Biochemist: The target is an AraC family transcriptional regulator from Streptomyces.

Target sequence: MSTARALPWSVRDCAGHLGVSVSHLNEAVKAAMGRTPGELLRQARVHEAKRLLACTDLTVRQVADRVGFGDPAYFCRFFRRETGATPGDFRRGGGDIHHDHRIASIAPPGPAT

Starting minibinder: PNPKKKKRQIKRALRIIIKIIKTIKKFLRDADHHHHHDEDEDAKRFIARFLKKIAIKMFKRVEKIMSSQ

Structural biologist: The structures are computed rather than measured, as is every verdict on whether an edit strengthens, weakens or maintains binding.

Biochemist: In the binder's second helix, F50 rests against target L40, L41 and A44, and K57 against M33. What do F50P and K57P do?

Structural biologist: Predicted binding is sharply reduced, and no reliable pose emerges. Prolines probably disrupt the helix, and F50P also removes a large hydrophobic contact.

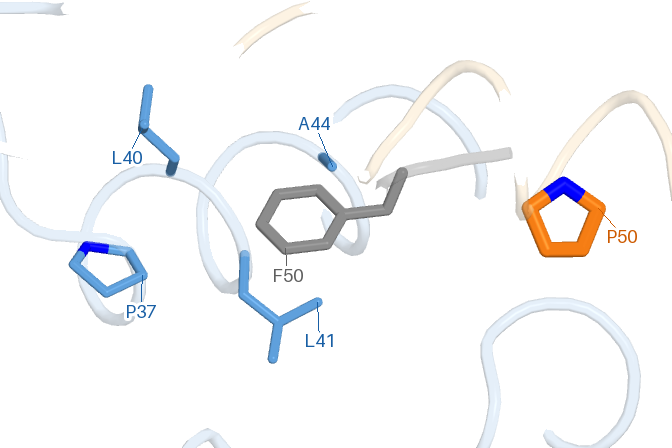
F50P overlaid on the earlier pose near target P37, L40, L41 and A44, with the old side chain gray, the new one orange and target residues blue. Only one of the repeated predictions is pictured each time, with dashes for its possible hydrogen bonds; the text goes by what most predictions agree on, which may be fewer bonds.

Biochemist: Further along that helix, R61 touches target A32. What about R61Y?

Structural biologist: It outperforms the start in silico and becomes the running best. Tyrosine covers target A31 as well as A32; a flat ring plausibly suits these small nonpolar residues better than arginine does.

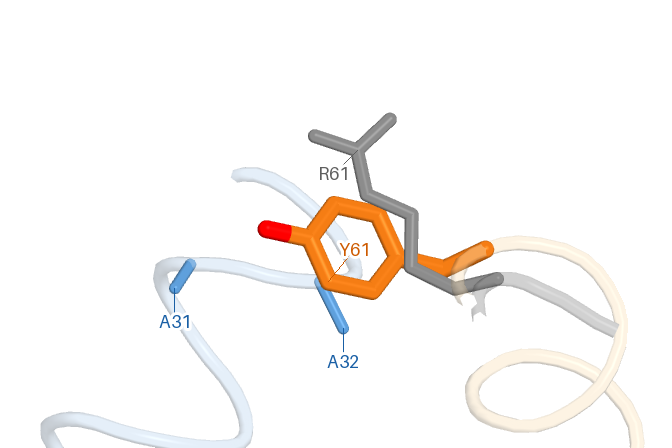
R61Y beside target A31 and A32.

Biochemist: Now R12W, K19L and F46Y together? In the first helix, R12 forms a salt bridge with target E27, and K19 meets L18 and V20. In the second, F46 lies against target A44, R45 and E48.

Structural biologist: The variant underperforms badly in silico. Its placement is too uncertain to read contacts from, so no single edit can be blamed.

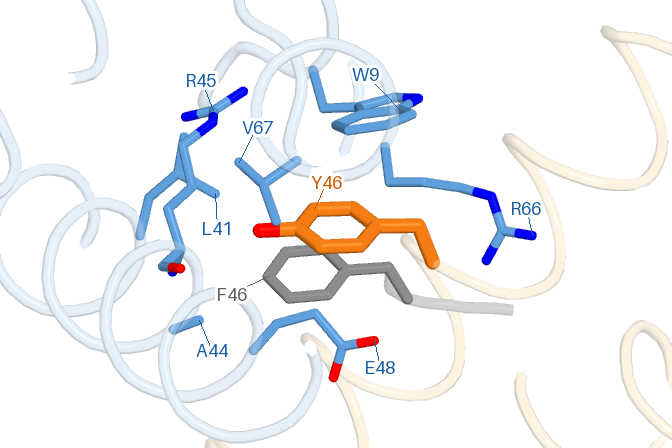
F46Y with target A44, R45, E48 and V67.

Biochemist: Binder E39, in the second helix, has no stable partner. Does E39M matter?

Structural biologist: Predicted binding is essentially unchanged, so it is not kept. Methionine reaches target A4 and G70 while binder D42 loses its salt bridge to R66, and these may offset each other.

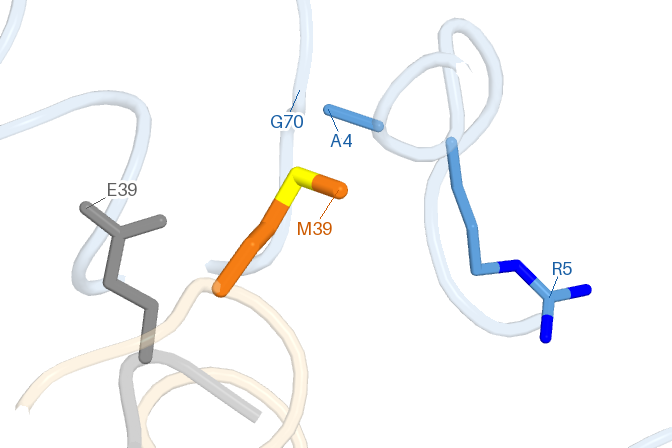
E39M near target A4, R5 and G70.

Biochemist: And R12L with F27Y, both in the first helix? R12 pairs with target E27, and F27 touches target W9 and H17.

Structural biologist: The variant performs about like the running best in silico and is set aside. Leucine lies against target H24, E27 and A28, and tyrosine hydrogen-bonds to H17. The new contacts may merely replace the old.

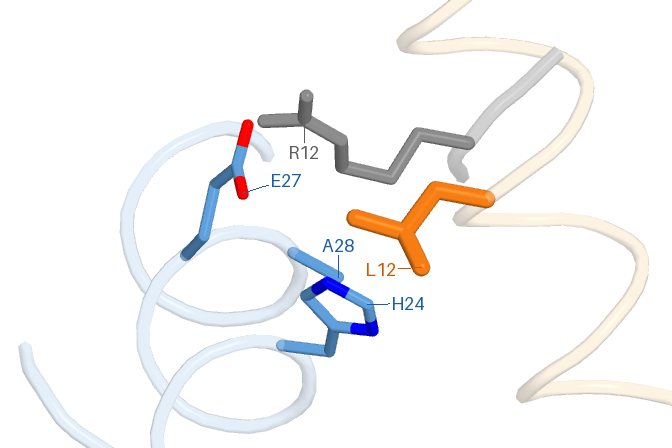
R12L beside target H24, E27 and A28.

Biochemist: K44, in the binder's second helix, only grazes target W9. What comes of K44W?

Structural biologist: Predicted binding holds steady, and lysine stays. Tryptophan contacts target W9 and H17, and binder M58 picks up V29, but extra contact brings no evident benefit.

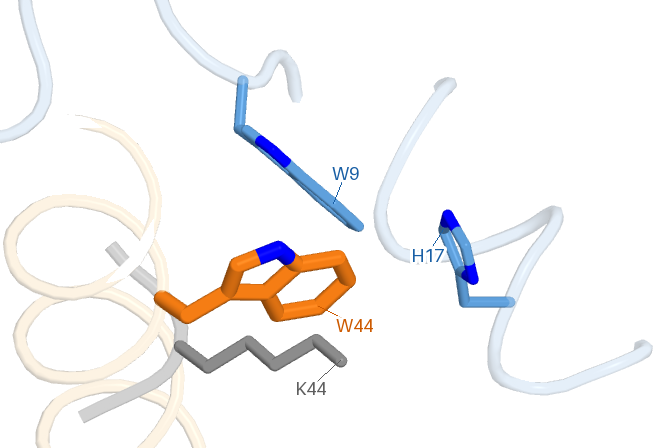
K44W with target W9 and H17.

Biochemist: What about R12L with A13L? R12 has its salt bridge to target E27, while neighbouring A13 makes no lasting contact.

Structural biologist: The pair is predicted to boost binding, and both join the running best. L12 meets target H24 and A28, L13 also reaches A28, and binder T23 gains L18, although the D42–R66 salt bridge and M58–A28 contact disappear. Hydrophobic cover around A28 probably helps. R12L's neutral showing alongside F27Y hints that L13 matters, without isolating it.

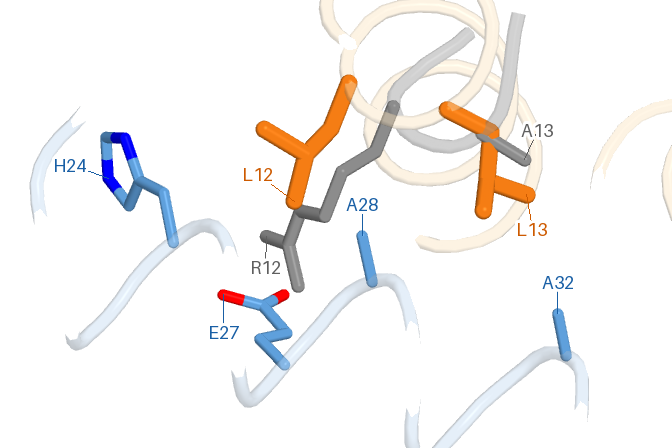
R12L and A13L near target H24, E27, A28 and A32.

Biochemist: In the second helix, D42 touches target D65 and R66, and I47 sits against W9 and C14. How do D42A and I47R fare?

Structural biologist: Predicted binding is reduced, so neither is kept. A42 retains target R66, while R47 retains W9 but loses C14. Binder R49 gains a salt bridge to E48, yet placing a charge in a hydrophobic site may cost more.

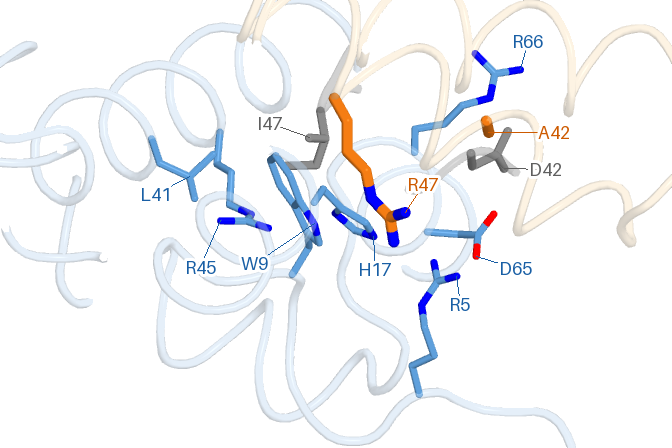
I47R and D42A near target W9, R45, D65 and R66.

Biochemist: Binder E39 now lies near the similarly charged target D65. What does E39A do?

Structural biologist: It leaves predicted binding about the same and is not adopted. Alanine just brushes target R5 and D65, suggesting that any repulsion there matters little.

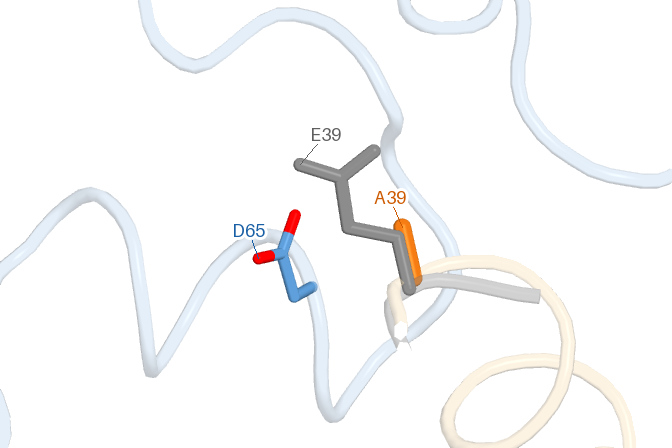
E39A near target D65.

Biochemist: How about I16V, K19R and A43Q? In the first helix, I16 contacts target L25, and K19 contacts L18 and V20. In the second, A43 skims target W9, D65 and G68.

Structural biologist: Predicted binding is improved, and all three enter the running best. V16 meets target A28, and R19 keeps lysine's partners. Q43 fits against W9 and G68, hydrogen-bonding to R45 and the G68 backbone. Elsewhere, binder Q9, R49 and M58 gain target A31, E48 and A28, respectively. A better overall fit may be responsible, but the edits' shares are unresolved.

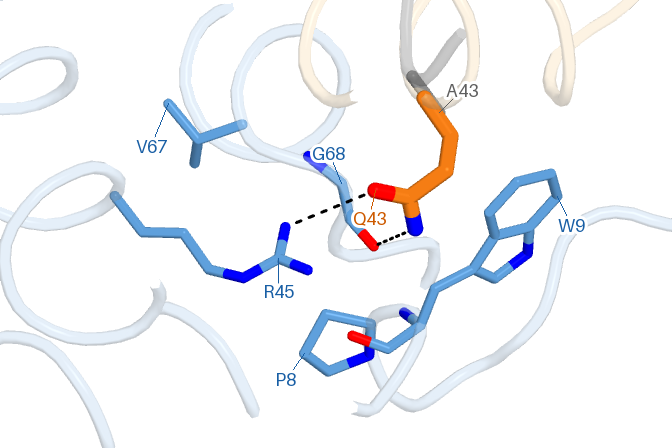
A43Q among target W9, R45, V67 and G68.

Biochemist: And I47R with S67A? I47 touches target W9 and C14; S67, near the binder's end, has no steady partner.

Structural biologist: This variant underperforms in silico and is dropped. A67 remains off the interface, and R47 again loses target C14. Arginine is the likelier cause, despite a restored salt bridge between binder D42 and target R66.

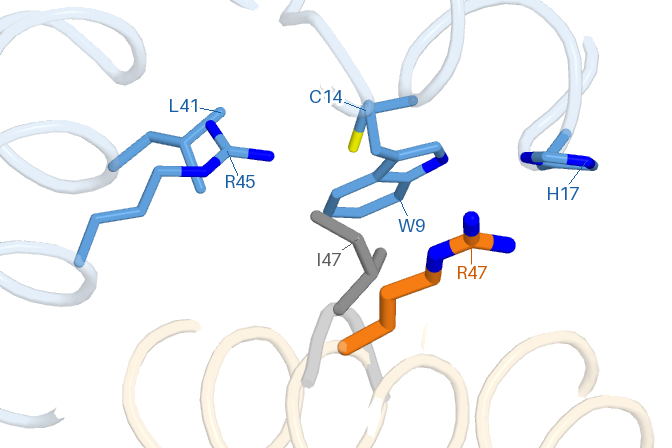
I47R near target W9, C14, L41 and R45.

Biochemist: What if I47R, at that same W9 and C14 site, comes with P1M and L28R? Neither the binder's terminal P1 nor first-helix L28 consistently touches the target.

Structural biologist: The combination is predicted to diminish binding greatly. M1 and R28 find no partners, R47 loses target C14, and binder F27 loses W9. L28R might disturb the binder's own fold, but the contacts don't fully explain the steeper fall.

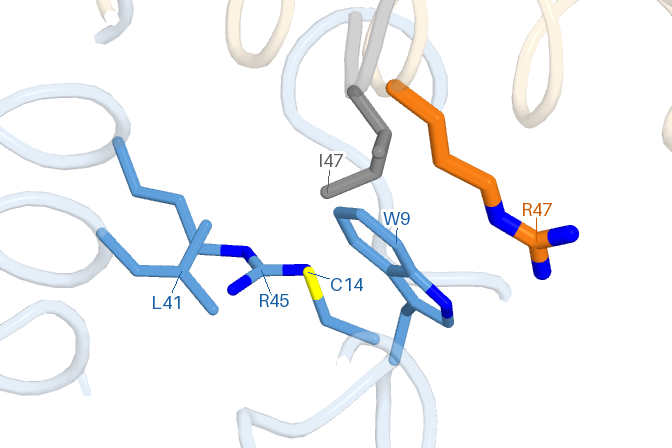
I47R with target W9, C14, L41 and R45.

Biochemist: In the first helix, Q9 rests on target A31 and I20 on L18. What happens with Q9Y and I20A?

Structural biologist: Predicted binding falls steeply, and both are discarded. Y9 hardly reaches target E27, A20 hardly reaches L18, and binder T23 loses L18 too. Uncovering that leucine is a plausible cause, though tyrosine may contribute.

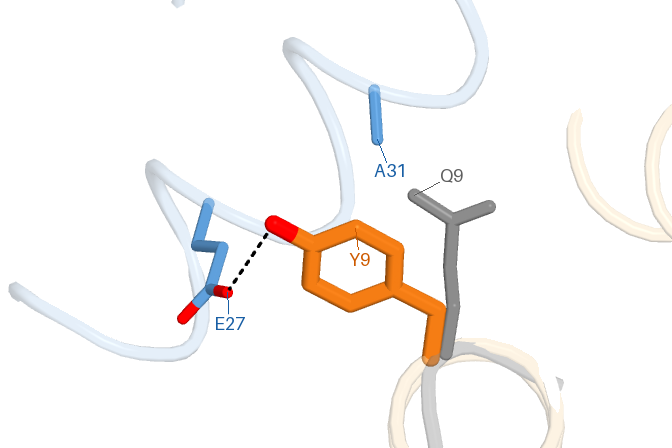
Q9Y near target E27 and A31.

Biochemist: Binder D42 sits against target D65, acid beside acid. What about D42A alone?

Structural biologist: Predicted binding is effectively unchanged, and the running best stands. Alanine still touches D65, so the charge seems unimportant. That points further to I47R as the liability in their earlier pairing.

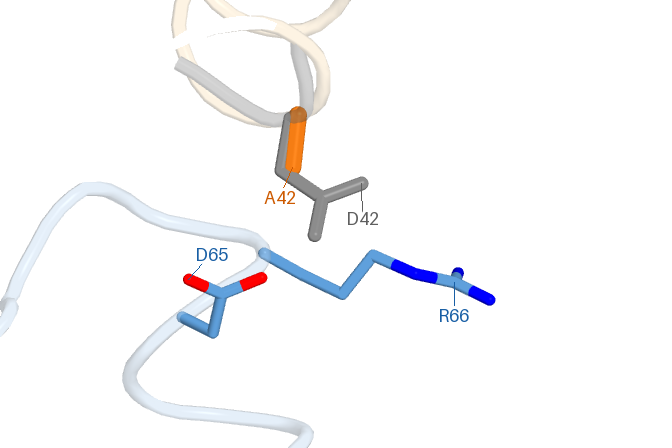
D42A beside target D65 and R66.

Biochemist: First-helix R8 forms a salt bridge with target E27, and second-helix K57 lies along M33. What do R8W and K57W give?

Structural biologist: The variant heavily underperforms in silico and is not kept. The tryptophans touch the same partners, but the salt bridge is gone and binder Q9 loses A31. Lost charge pairing or excess bulk could be responsible.

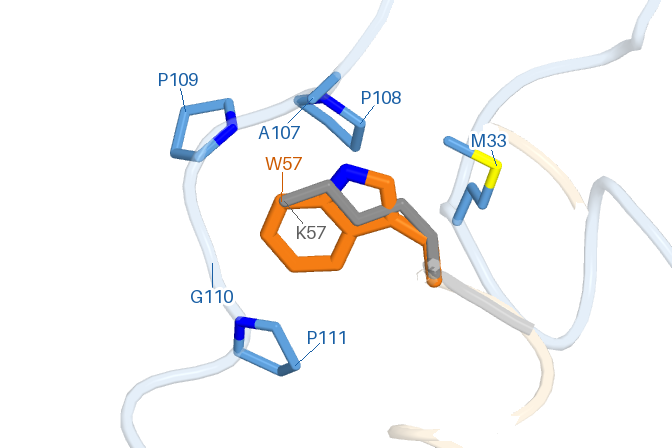
K57W near target M33 and the stretch from A107 to P111.

Biochemist: And Q9I, Q43N and K57R? Q9 contacts target A31, K57 contacts M33, and Q43 meets W9 while hydrogen-bonding to R45 and G68.

Structural biologist: Predicted binding stays level, so none is adopted. I9 shifts to target E27, R57 keeps M33, and N43 keeps only W9. Glutamine's hydrogen bonds therefore look dispensable, unless the other edits compensate.

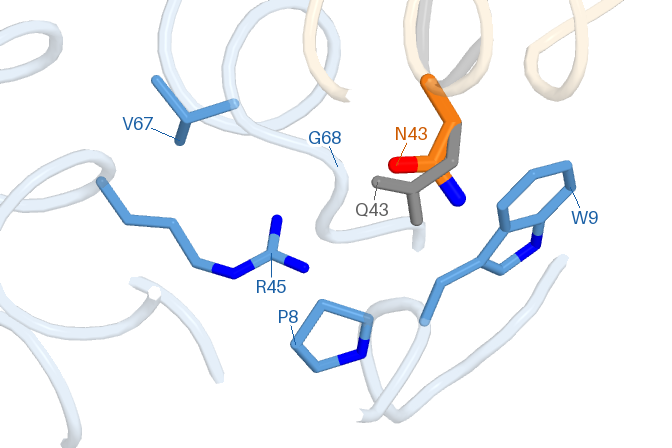
Q43N near target W9, R45, V67 and G68.

Biochemist: Which design is best overall?

Structural biologist: The one carrying R12L, A13L, I16V, K19R, A43Q and R61Y. It far outperforms the start in silico, with a confidently modelled interface.

Final sequence: PNPKKKKRQIKLLLRVIIRIIKTIKKFLRDADHHHHHDEDEDQKRFIARFLKKIAIKMFKYVEKIMSSQ

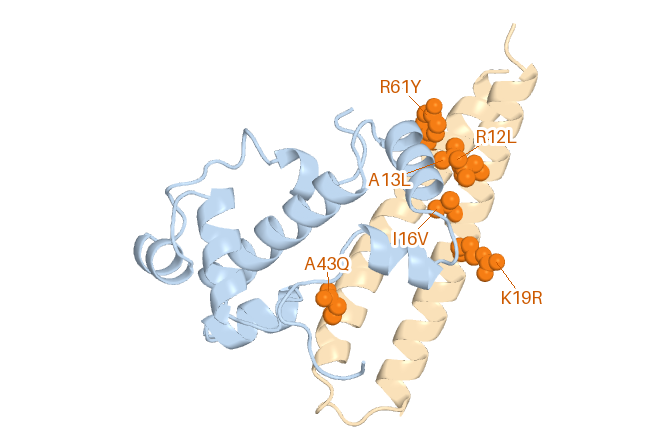
The final complex, with the target pale blue, the binder pale orange and side chains that differ from the start as orange spheres.

Biochemist: What does this target want from a binder?

Structural biologist: The predictions favor two intact helices presenting largely hydrophobic side chains. On the first, that means aliphatic residues at 12, 13 and 16 around target A28, and I20 against L18, with R8 pairing with target E27. On the second, it means F46 and F50 along target L40 to E48, I47 against W9 and C14, and tyrosine at 61 over A31 and A32. Binder position 57 accepts lysine or arginine beside M33, while 39, 42 and 44 tolerate the substitutions tried.

The predictions argue against helix prolines and arginine at 47. Shrinking I20, or putting tryptophan at 8 or 57, also looks risky, though those edits appear only in combinations.